# Tuning a minibinder against an SMI1/KNR4 family protein

The target, an SMI1/KNR4 family protein from Micromonosporaceae: MSYQLSAVVADAALLAEQTGELDHAVLGELRQDFALLPVTPQLVAELTGALPDFSVADRDAEHPFHLVLSPALSEVLARWSRQGPVAYLEAEFFGGVGYQSAAVWLGGTLSWGPRLDTAFDGPRTEWPLNAALVRLGAEPGAWIDPFAELGLHVERSTEGWLAHGRRRLSADYWDELAEEWEDRQSSG

The starting binder, a 63-residue miniprotein: MSELEKLAEEVIEEAKEELGEEVPEKYKEEMAERIRKAKTPEEIRELALIYLNSPYPASYFRR

Co-folded model of the target and the binder:
């Protein structure tokens, strides 16, 4: 089962402020006060006024993402980054097979990357997703890497993160799960 | 065996099955070791999900 993601990650307050008026923005909660914004065709169209181009099949140093980052989309990410670092992340992998790519904007400009990795031969800290998360300010912890520390494993797809974000808008869902767990422990 | 230890072994077995035969044994055993050291049911489930959905080094395939 492959992991397949196209998303923006940044401080949760930053993304909430920048996307609050957007119809096609759904935020997934990450740990350490970060959020994940799934990048869908509808969101790109809303941000740029143009249909997105997800046609890059053979990624390389010149085209490191499946999504063509148009000047309009790049400008939006750069503008958001005046409030703090903003990462665009892509991944499609099963274990050590596939790719990761990432770029980070800060202060209105591209500050790091893009980086593409298709080999996963180096240390985890050099993998594009992990490197980008560290540049966002992710702190080390008990889990295996920044990807795990922030919770990017919780869903395995852009569509999964959309569904996750919609469920998080209903706080009652999580309260109900916690009550069910407590009830099972009490009656057992 | 405690209830936590029983949950850990059940979750390890299910996660290994979902990972399948193509995933290196080194990765599955790394997962199992971490899950056995977990202190709560939430940590057990989190570790399993981490290992199910995380990338791992290509070197795990090399001999």
């Amino acid at each position: 089962m492959s992991y397949q993601l196209s998303a923006v990650v940044a401080d949760a307050a930053l993304l909430a402020e920048q996307t609050g008026e957007l119809d096609h923005a759904v935020l997934g909660e990450l740990r350490q006060d970060f959020a994940l914004l799934p990048v869908t065709p509808q969101l790109v169209a809303e941000l740029t006024g143009a249909l997105p181009d997800f046609s890059v099949a053979d990624r390389d140093a010149e085209h490191p993402f499946h999504l063509v980052l148009s000047p309009a989309l790049s400008e939006v990410l750069a503008r958001w980054s005046r409030q703090g670092p903003v990462a665009y992340l892509e991944a499609e992998f099963f274990g050590g097979v596939g790719y990761q790519s990432a770029a980070v904007w800060l202060g209105g400009t591209l500050s790091w990357g893009p980086r593409l990795d298709t080999a996963f031969d180096g240390p985890r800290t050099e993998w594009p997703l992990n490197a980008a998360l560290v540049r966002l300010g992710a702190e080390p912890g008990a889990w295996i890497d920044p990807f795990a520390e922030l919770g990017l494993h919780v869903e395995r797809s852009t569509e999964g993160w959309l569904a996750h974000g919609r469920r998080r808008l209903s706080a009652d869902y999580w309260d109900e799960l916690a009550e069910e767990w407590e009830d099972r422990q009490s009656s057992g | 065996m405690s209830e936590l230890e029983k949950l850990a072994e059940e979750v390890i077995e299910e996660a290994k099955e979902e990972l399948g035969e193509e995933v290196p044994e080194k990765y599955k055993e790394e997962m199992a070791e971490r899950i056995r050291k977990a202190k709560t049911p939430e940590e057990i489930r989190e570790l399993a999900l981490i290992y199910l959905n995380s990338p791992y080094p290509a070197s795990y395939f090399r001999r």

Binder helix 3 lies across target W143, I144, A148 and H153, flanked by target R31 and R156. The loop that follows reaches target F93, W127 and F147. All structures and shifts in binding here come from computation, not experiment.

Each mutant is compared with the parent sequence, the best design up to that point. Changes are always to the binder.

## The loop after helix 3

Q: What does P55->Q do?

A: It is predicted to diminish binding sharply. P55 nestles among target F93, W127 and F147, and its backbone hydrogen-bonds to target R124. The mutant cannot be placed reliably. A flexible, polar glutamine is probably a poor substitute for a rigid, nonpolar ring in these aromatic surroundings.

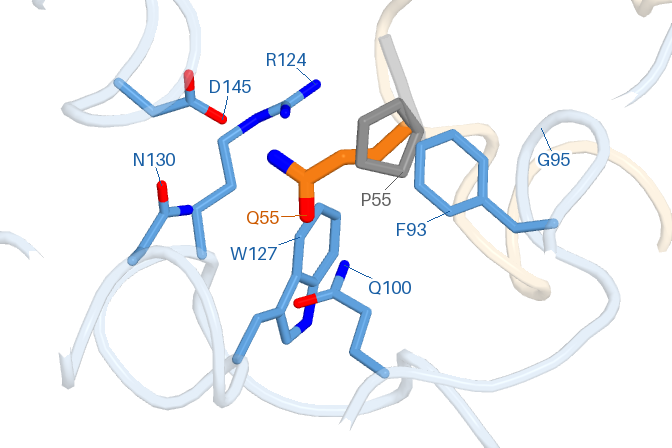
P55->Q near target F93, W127 and F147, with the old side chain gray, the new one orange and target residues blue. The close-ups each come from a single predicted structure, whose polar contacts are dashed; only those that persist from model to model count as bonds in the text.

Q: How does S54->V fare?

A: Predicted binding is much weaker, and no dependable binding position emerges. S54 only grazes target F93, G95, I144, F147 and H153. Branched valine may crowd this spot or distort the loop.

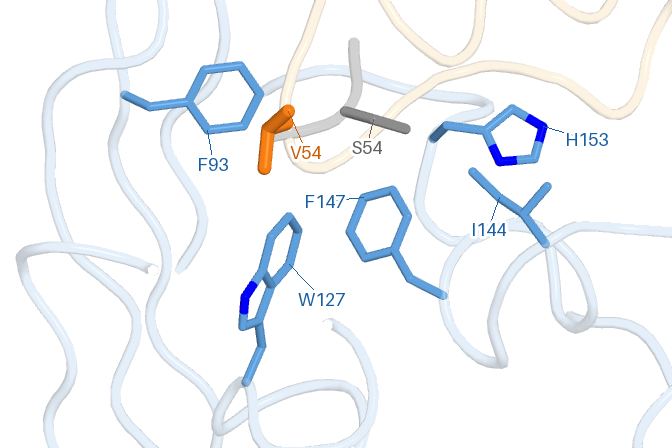
S54->V near target F93, I144, F147 and H153.

## Helices 1 and 3

Q: What follows from E18->K, in helix 1?

A: Predicted binding is reduced. E18 just brushes target R156, whereas K18 makes no lasting contact, and binder Y56 loses touch with target G96. Even a loosely associated arginine plausibly favors a negative neighbor over a positive one.

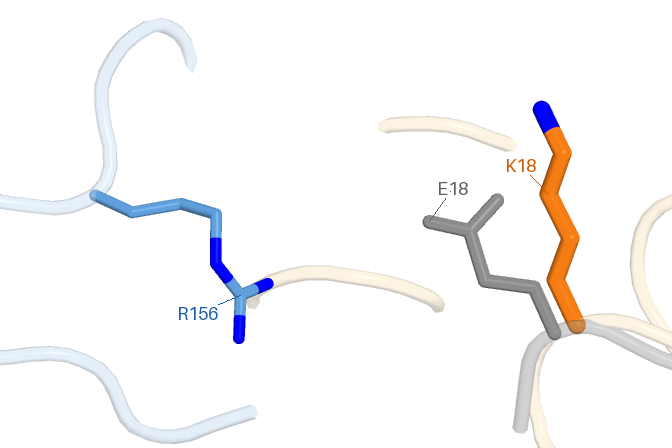
E18->K near target R156.

Q: And E46->S, in helix 3?

A: The predicted loss is large. E46 forms a salt bridge with target R31, hydrogen-bonds to target H153 and leans on target W143. The mutant's placement is uncertain, but short, uncharged serine is unlikely to replace those interactions.

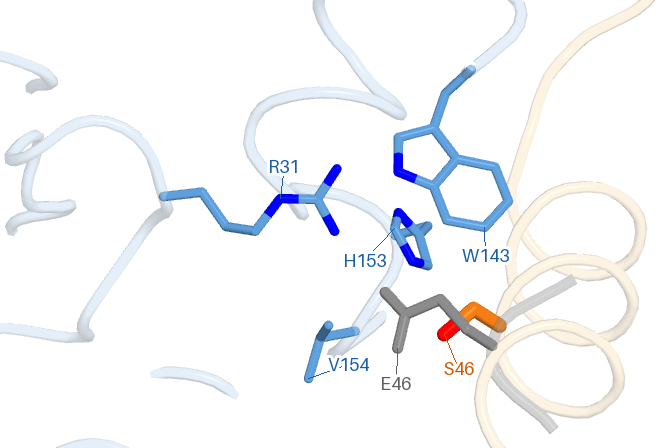
E46->S near target R31, W143 and H153.

Q: What is the effect of E43->F?

A: It is predicted to be strongly deleterious. E43 rests against target W143, and with phenylalanine there the complex has no trustworthy model. A neighboring tryptophan does not guarantee room for another ring; bulk or the lost charge could be responsible.

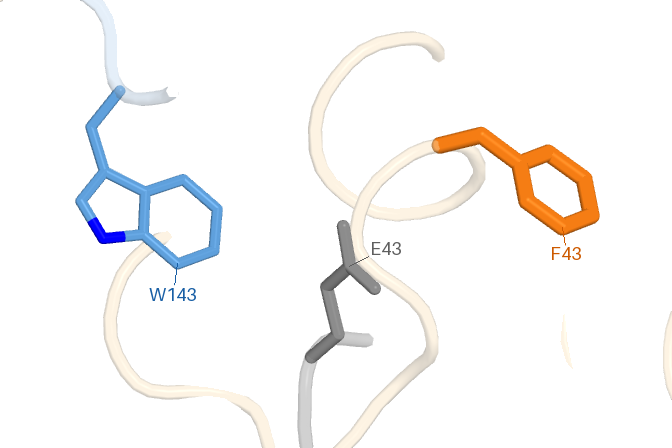
E43->F beside target W143.

Q: What happens with N53->I?

A: Predicted binding is greatly reduced. N53 lies against target H153 and R156, hydrogen-bonding to the H153 backbone and to R156. Isoleucine touches both, plus target M1, Y3 and F147, but its side chain cannot hydrogen-bond. Binder E46 also loses its salt bridge, and binder P57 leaves target W127. Extra nonpolar contact seems a poor trade for well-placed polar bonds.

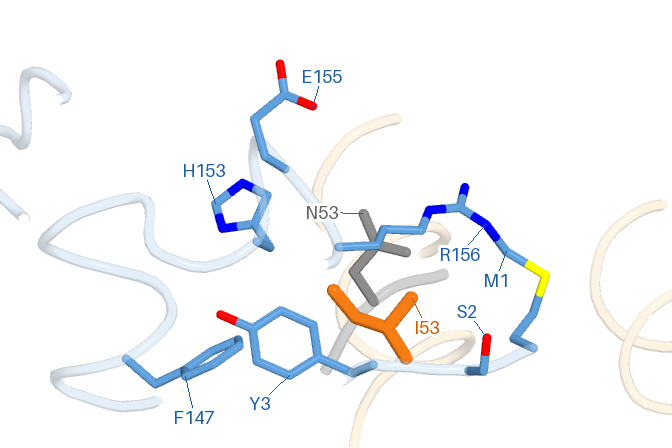
N53->I near target Y3, F147, H153 and R156.

## Around target W127 and I144

Q: What does P57->Y do in the loop?

A: It brings a large predicted loss. P57 sits against target W127; tyrosine instead touches target M1 and hydrogen-bonds to its backbone. The binder shifts. Its Y56 gains target R124 and D145 but loses G95, while its I50 and P55 lose target I144 and W127, respectively. Proline may be needed to hold the loop in register.

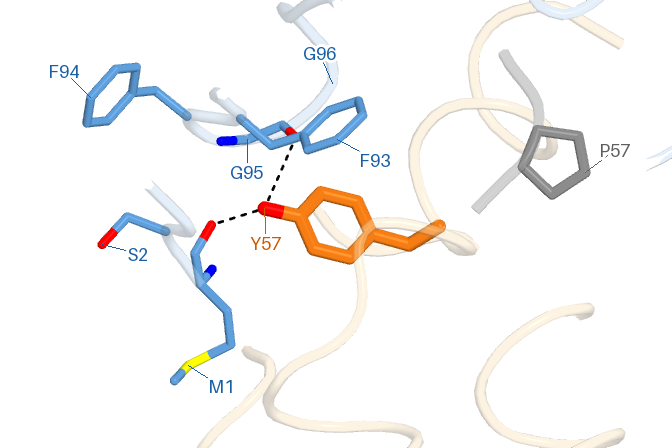
P57->Y near target M1, F93 and G96.

Q: How does R34->Y, in helix 2, compare with the parent sequence?

A: Predicted binding is far weaker, with no credible docking arrangement. R34 lies against target I144. Arginine's flexible stem may cover that side chain in a way a stiff ring cannot, though this lone contact hardly explains so large an effect.

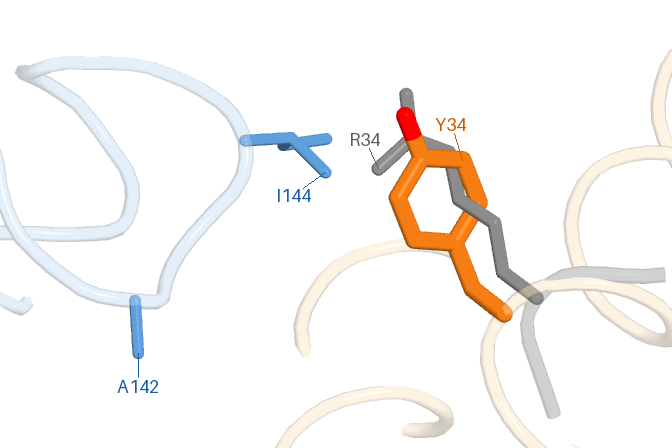
R34->Y near target A142 and I144.

Q: What about A58->G, in helix 4?

A: This is predicted to diminish binding. The backbone hydrogen bond between A58 and target F120 disappears, and glycine merely skims target G96. As the binder moves, its P55 trades target W127 for Y3 and A91, its Y56 loses target G95 and G96, and its R45 nears the like-charged target R184. Glycine's flexibility probably loosens the helix.

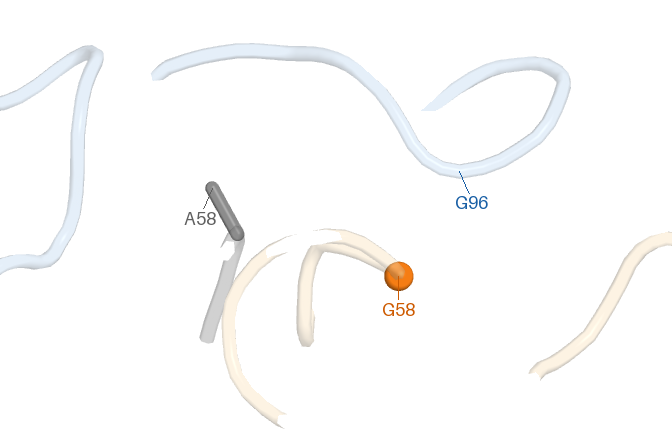
A58->G near target G96.

Q: What comes of I50->K, in helix 3?

A: The change is predicted to be highly deleterious, and the mutant finds no convincing fit. I50 sits amid target W143, I144, A148 and H153. Lysine would put a charge in this largely nonpolar patch, likely at a high cost in shedding water.

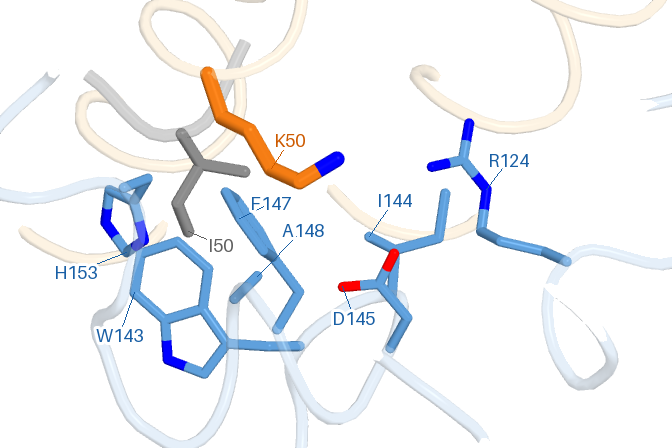
I50->K near target W143, I144, A148 and H153.

Q: And I50->A at the same position?

A: Predicted binding again falls steeply, without a reliable model of the complex. Alanine is nonpolar but probably too short to reach from target W143 and I144 to A148 and H153. Together, these mutants suggest that the patch needs both hydrophobicity and volume.

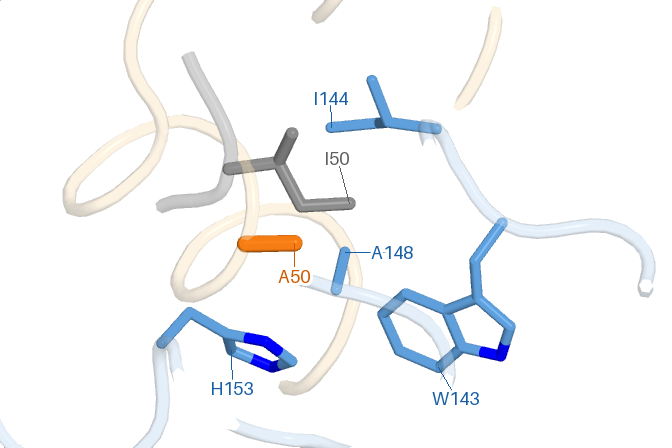
I50->A near target W143, I144, A148 and H153.

Q: What does P57->K do?

A: It is predicted to diminish binding severely, leaving the binder's position unresolved. Lysine could in principle lie along target W127, which P57 contacts, but like tyrosine it lacks the ring that restrains the backbone.

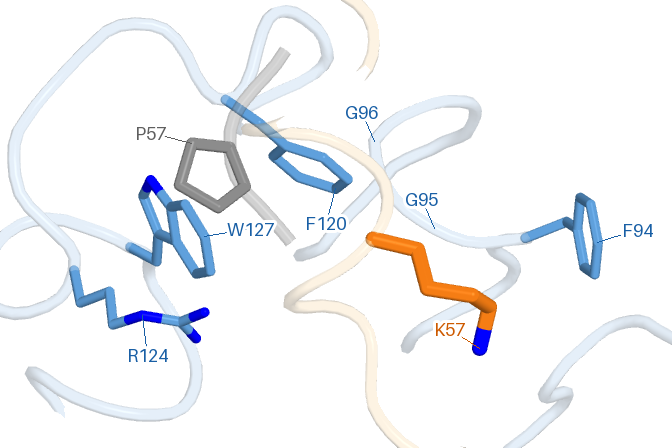
P57->K near target F120, R124 and W127.

## The rim of the site and the loop

Q: What is the effect of E42->N, in helix 3?

A: Predicted binding is improved, and this mutant becomes the parent sequence. Neither residue holds a steady target contact, yet the binder settles differently. Its P55 gains target Y3, its P57 gains target F93, and its A58 backbone now bonds to target G96. Binder N53 loses its hydrogen bond to target R156, while binder P55 and Y56 leave target W127 and G95, respectively. Removing a negative charge may ease repulsion from the target's acidic C-terminal stretch, but the contacts do not establish this.

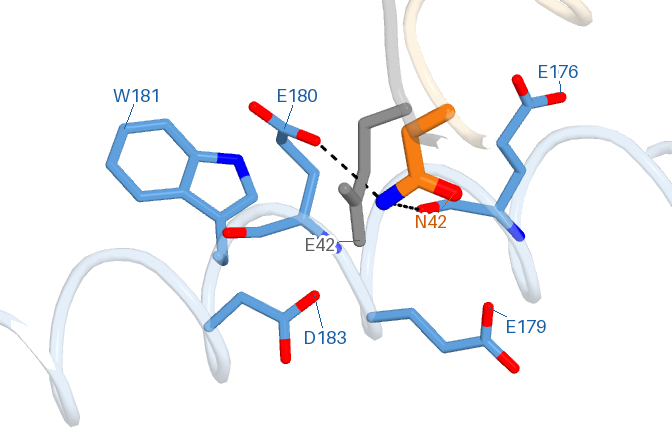
E42->N with target E176, E179, E180, W181 and D183.

Q: How does P57->N fare in this background?

A: Predicted binding is much weaker. P57 now touches target F93, F120 and W127, while the asparagine mutant cannot be positioned with confidence. Aromatic, charged and small polar replacements all fare poorly, suggesting that proline's shape and rigidity matter.

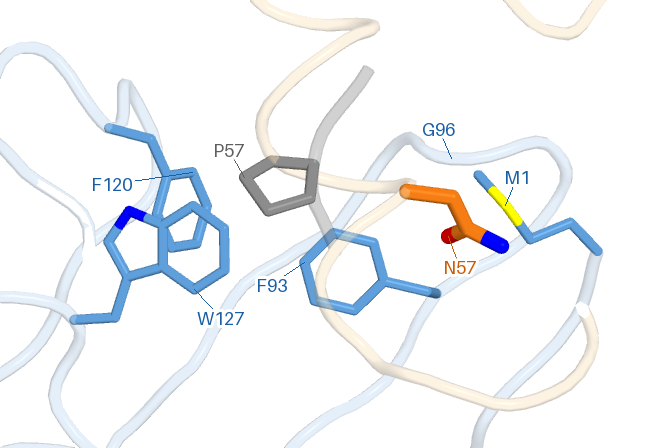
P57->N near target F93, F120 and W127.

Q: What happens with A58->M?

A: It is predicted to boost binding, so it joins E42->N in the parent sequence. Like alanine, methionine touches target G96 and shares a backbone hydrogen bond with it; binder Y56 newly contacts target R124. Both residues suit a helix better than glycine does, but methionine's edge over alanine is not explained by its own contacts.

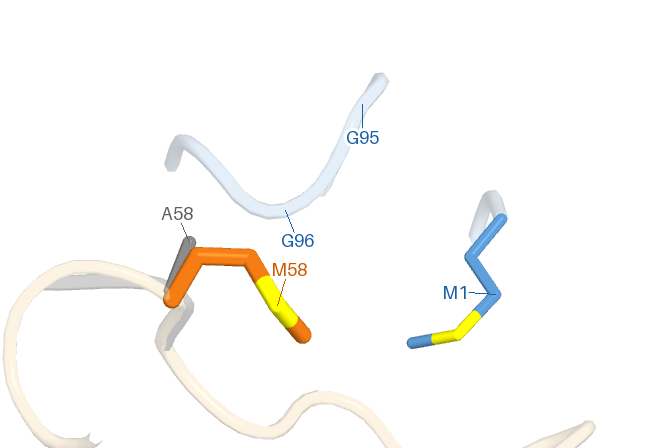
A58->M near target M1, G95 and G96.

Q: What does Y27->V do in helix 2?

A: The result is a large predicted loss, with no clear binding arrangement. Y27 rests on target M1. Valine may be too short to reach it, and its weaker helix preference could also unsettle the binder's fold.

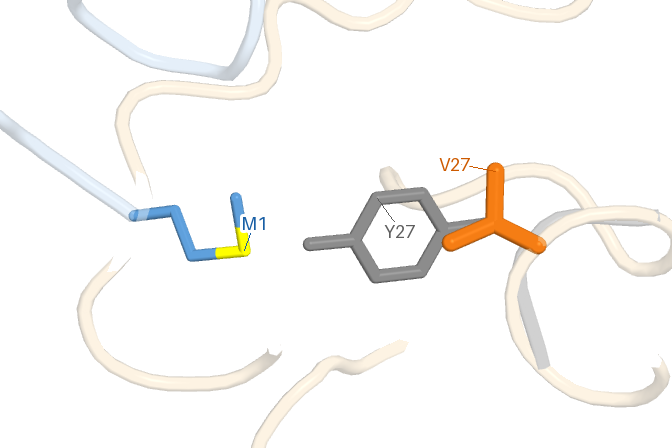
Y27->V near target M1.

Q: And S54->Q, in the loop?

A: Predicted binding is markedly reduced. Glutamine keeps serine's contact with target F147 and adds a hydrogen bond to target D145, but the binder shifts. Its L7 and P41 meet target W181, and its E18 forms a salt bridge with target R156. Meanwhile binder Y27, L47 and L49 lose target M1, I144 and H153, respectively. As with valine, the site appears to resist a residue larger than serine.

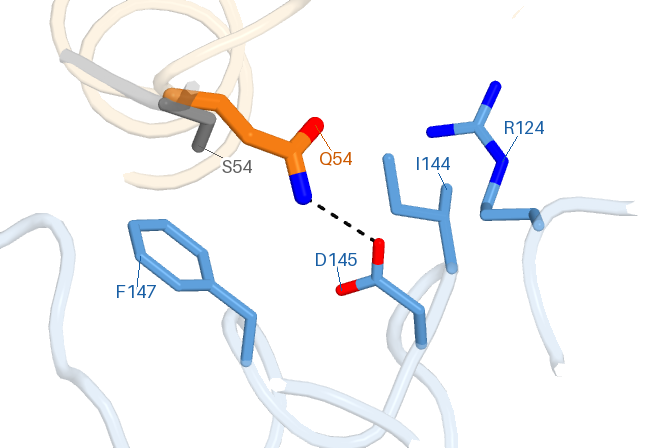
S54->Q near target I144, D145 and F147.

## The whole interface

The best design carries E42->N/A58->M, and its predicted binding is far stronger than that of the starting binder.

Its sequence: MSELEKLAEEVIEEAKEELGEEVPEKYKEEMAERIRKAKTPNEIRELALIYLNSPYPMSYFRR

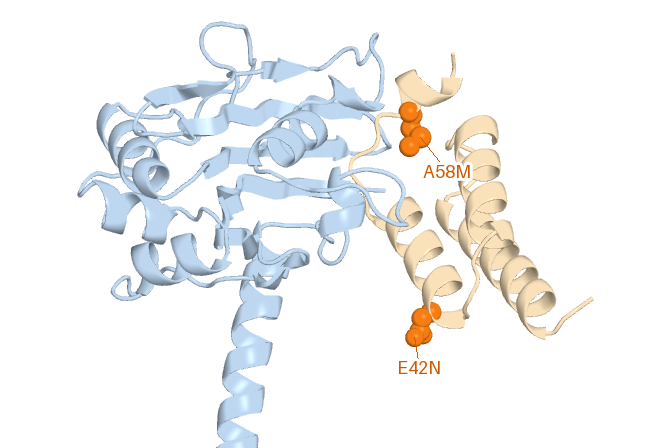
The final complex, with the target pale blue, the binder pale orange and the side chains that differ from the start as orange spheres.

The predictions favor an interface anchored by binder helix 3. Position 50 needs a sizeable hydrophobic side chain against target W143, I144, A148 and H153, supported by binder L47, L49 and Y51. Position 46 favors an acid that reaches target R31 and H153, and position 53 a polar group that bonds to the H153 backbone.

In the binder loop, the models prefer a small serine at 54 and prolines at 55 and 57, set against the target's aromatic Y3, F93, F120, W127 and F147. A helix-friendly residue at 58, best of those tried being methionine, accompanies a backbone bond to target G96. At the rim, neutral asparagine is preferred to glutamate at 42, while binder E18, Y27, R34 and E43 each outperform the replacement tried.

The predictions argue against charging or shrinking position 50, enlarging 54, replacing either loop proline or putting glycine at 58. They also disfavor gaining new contacts at the expense of those that seat helix 3 and the loop.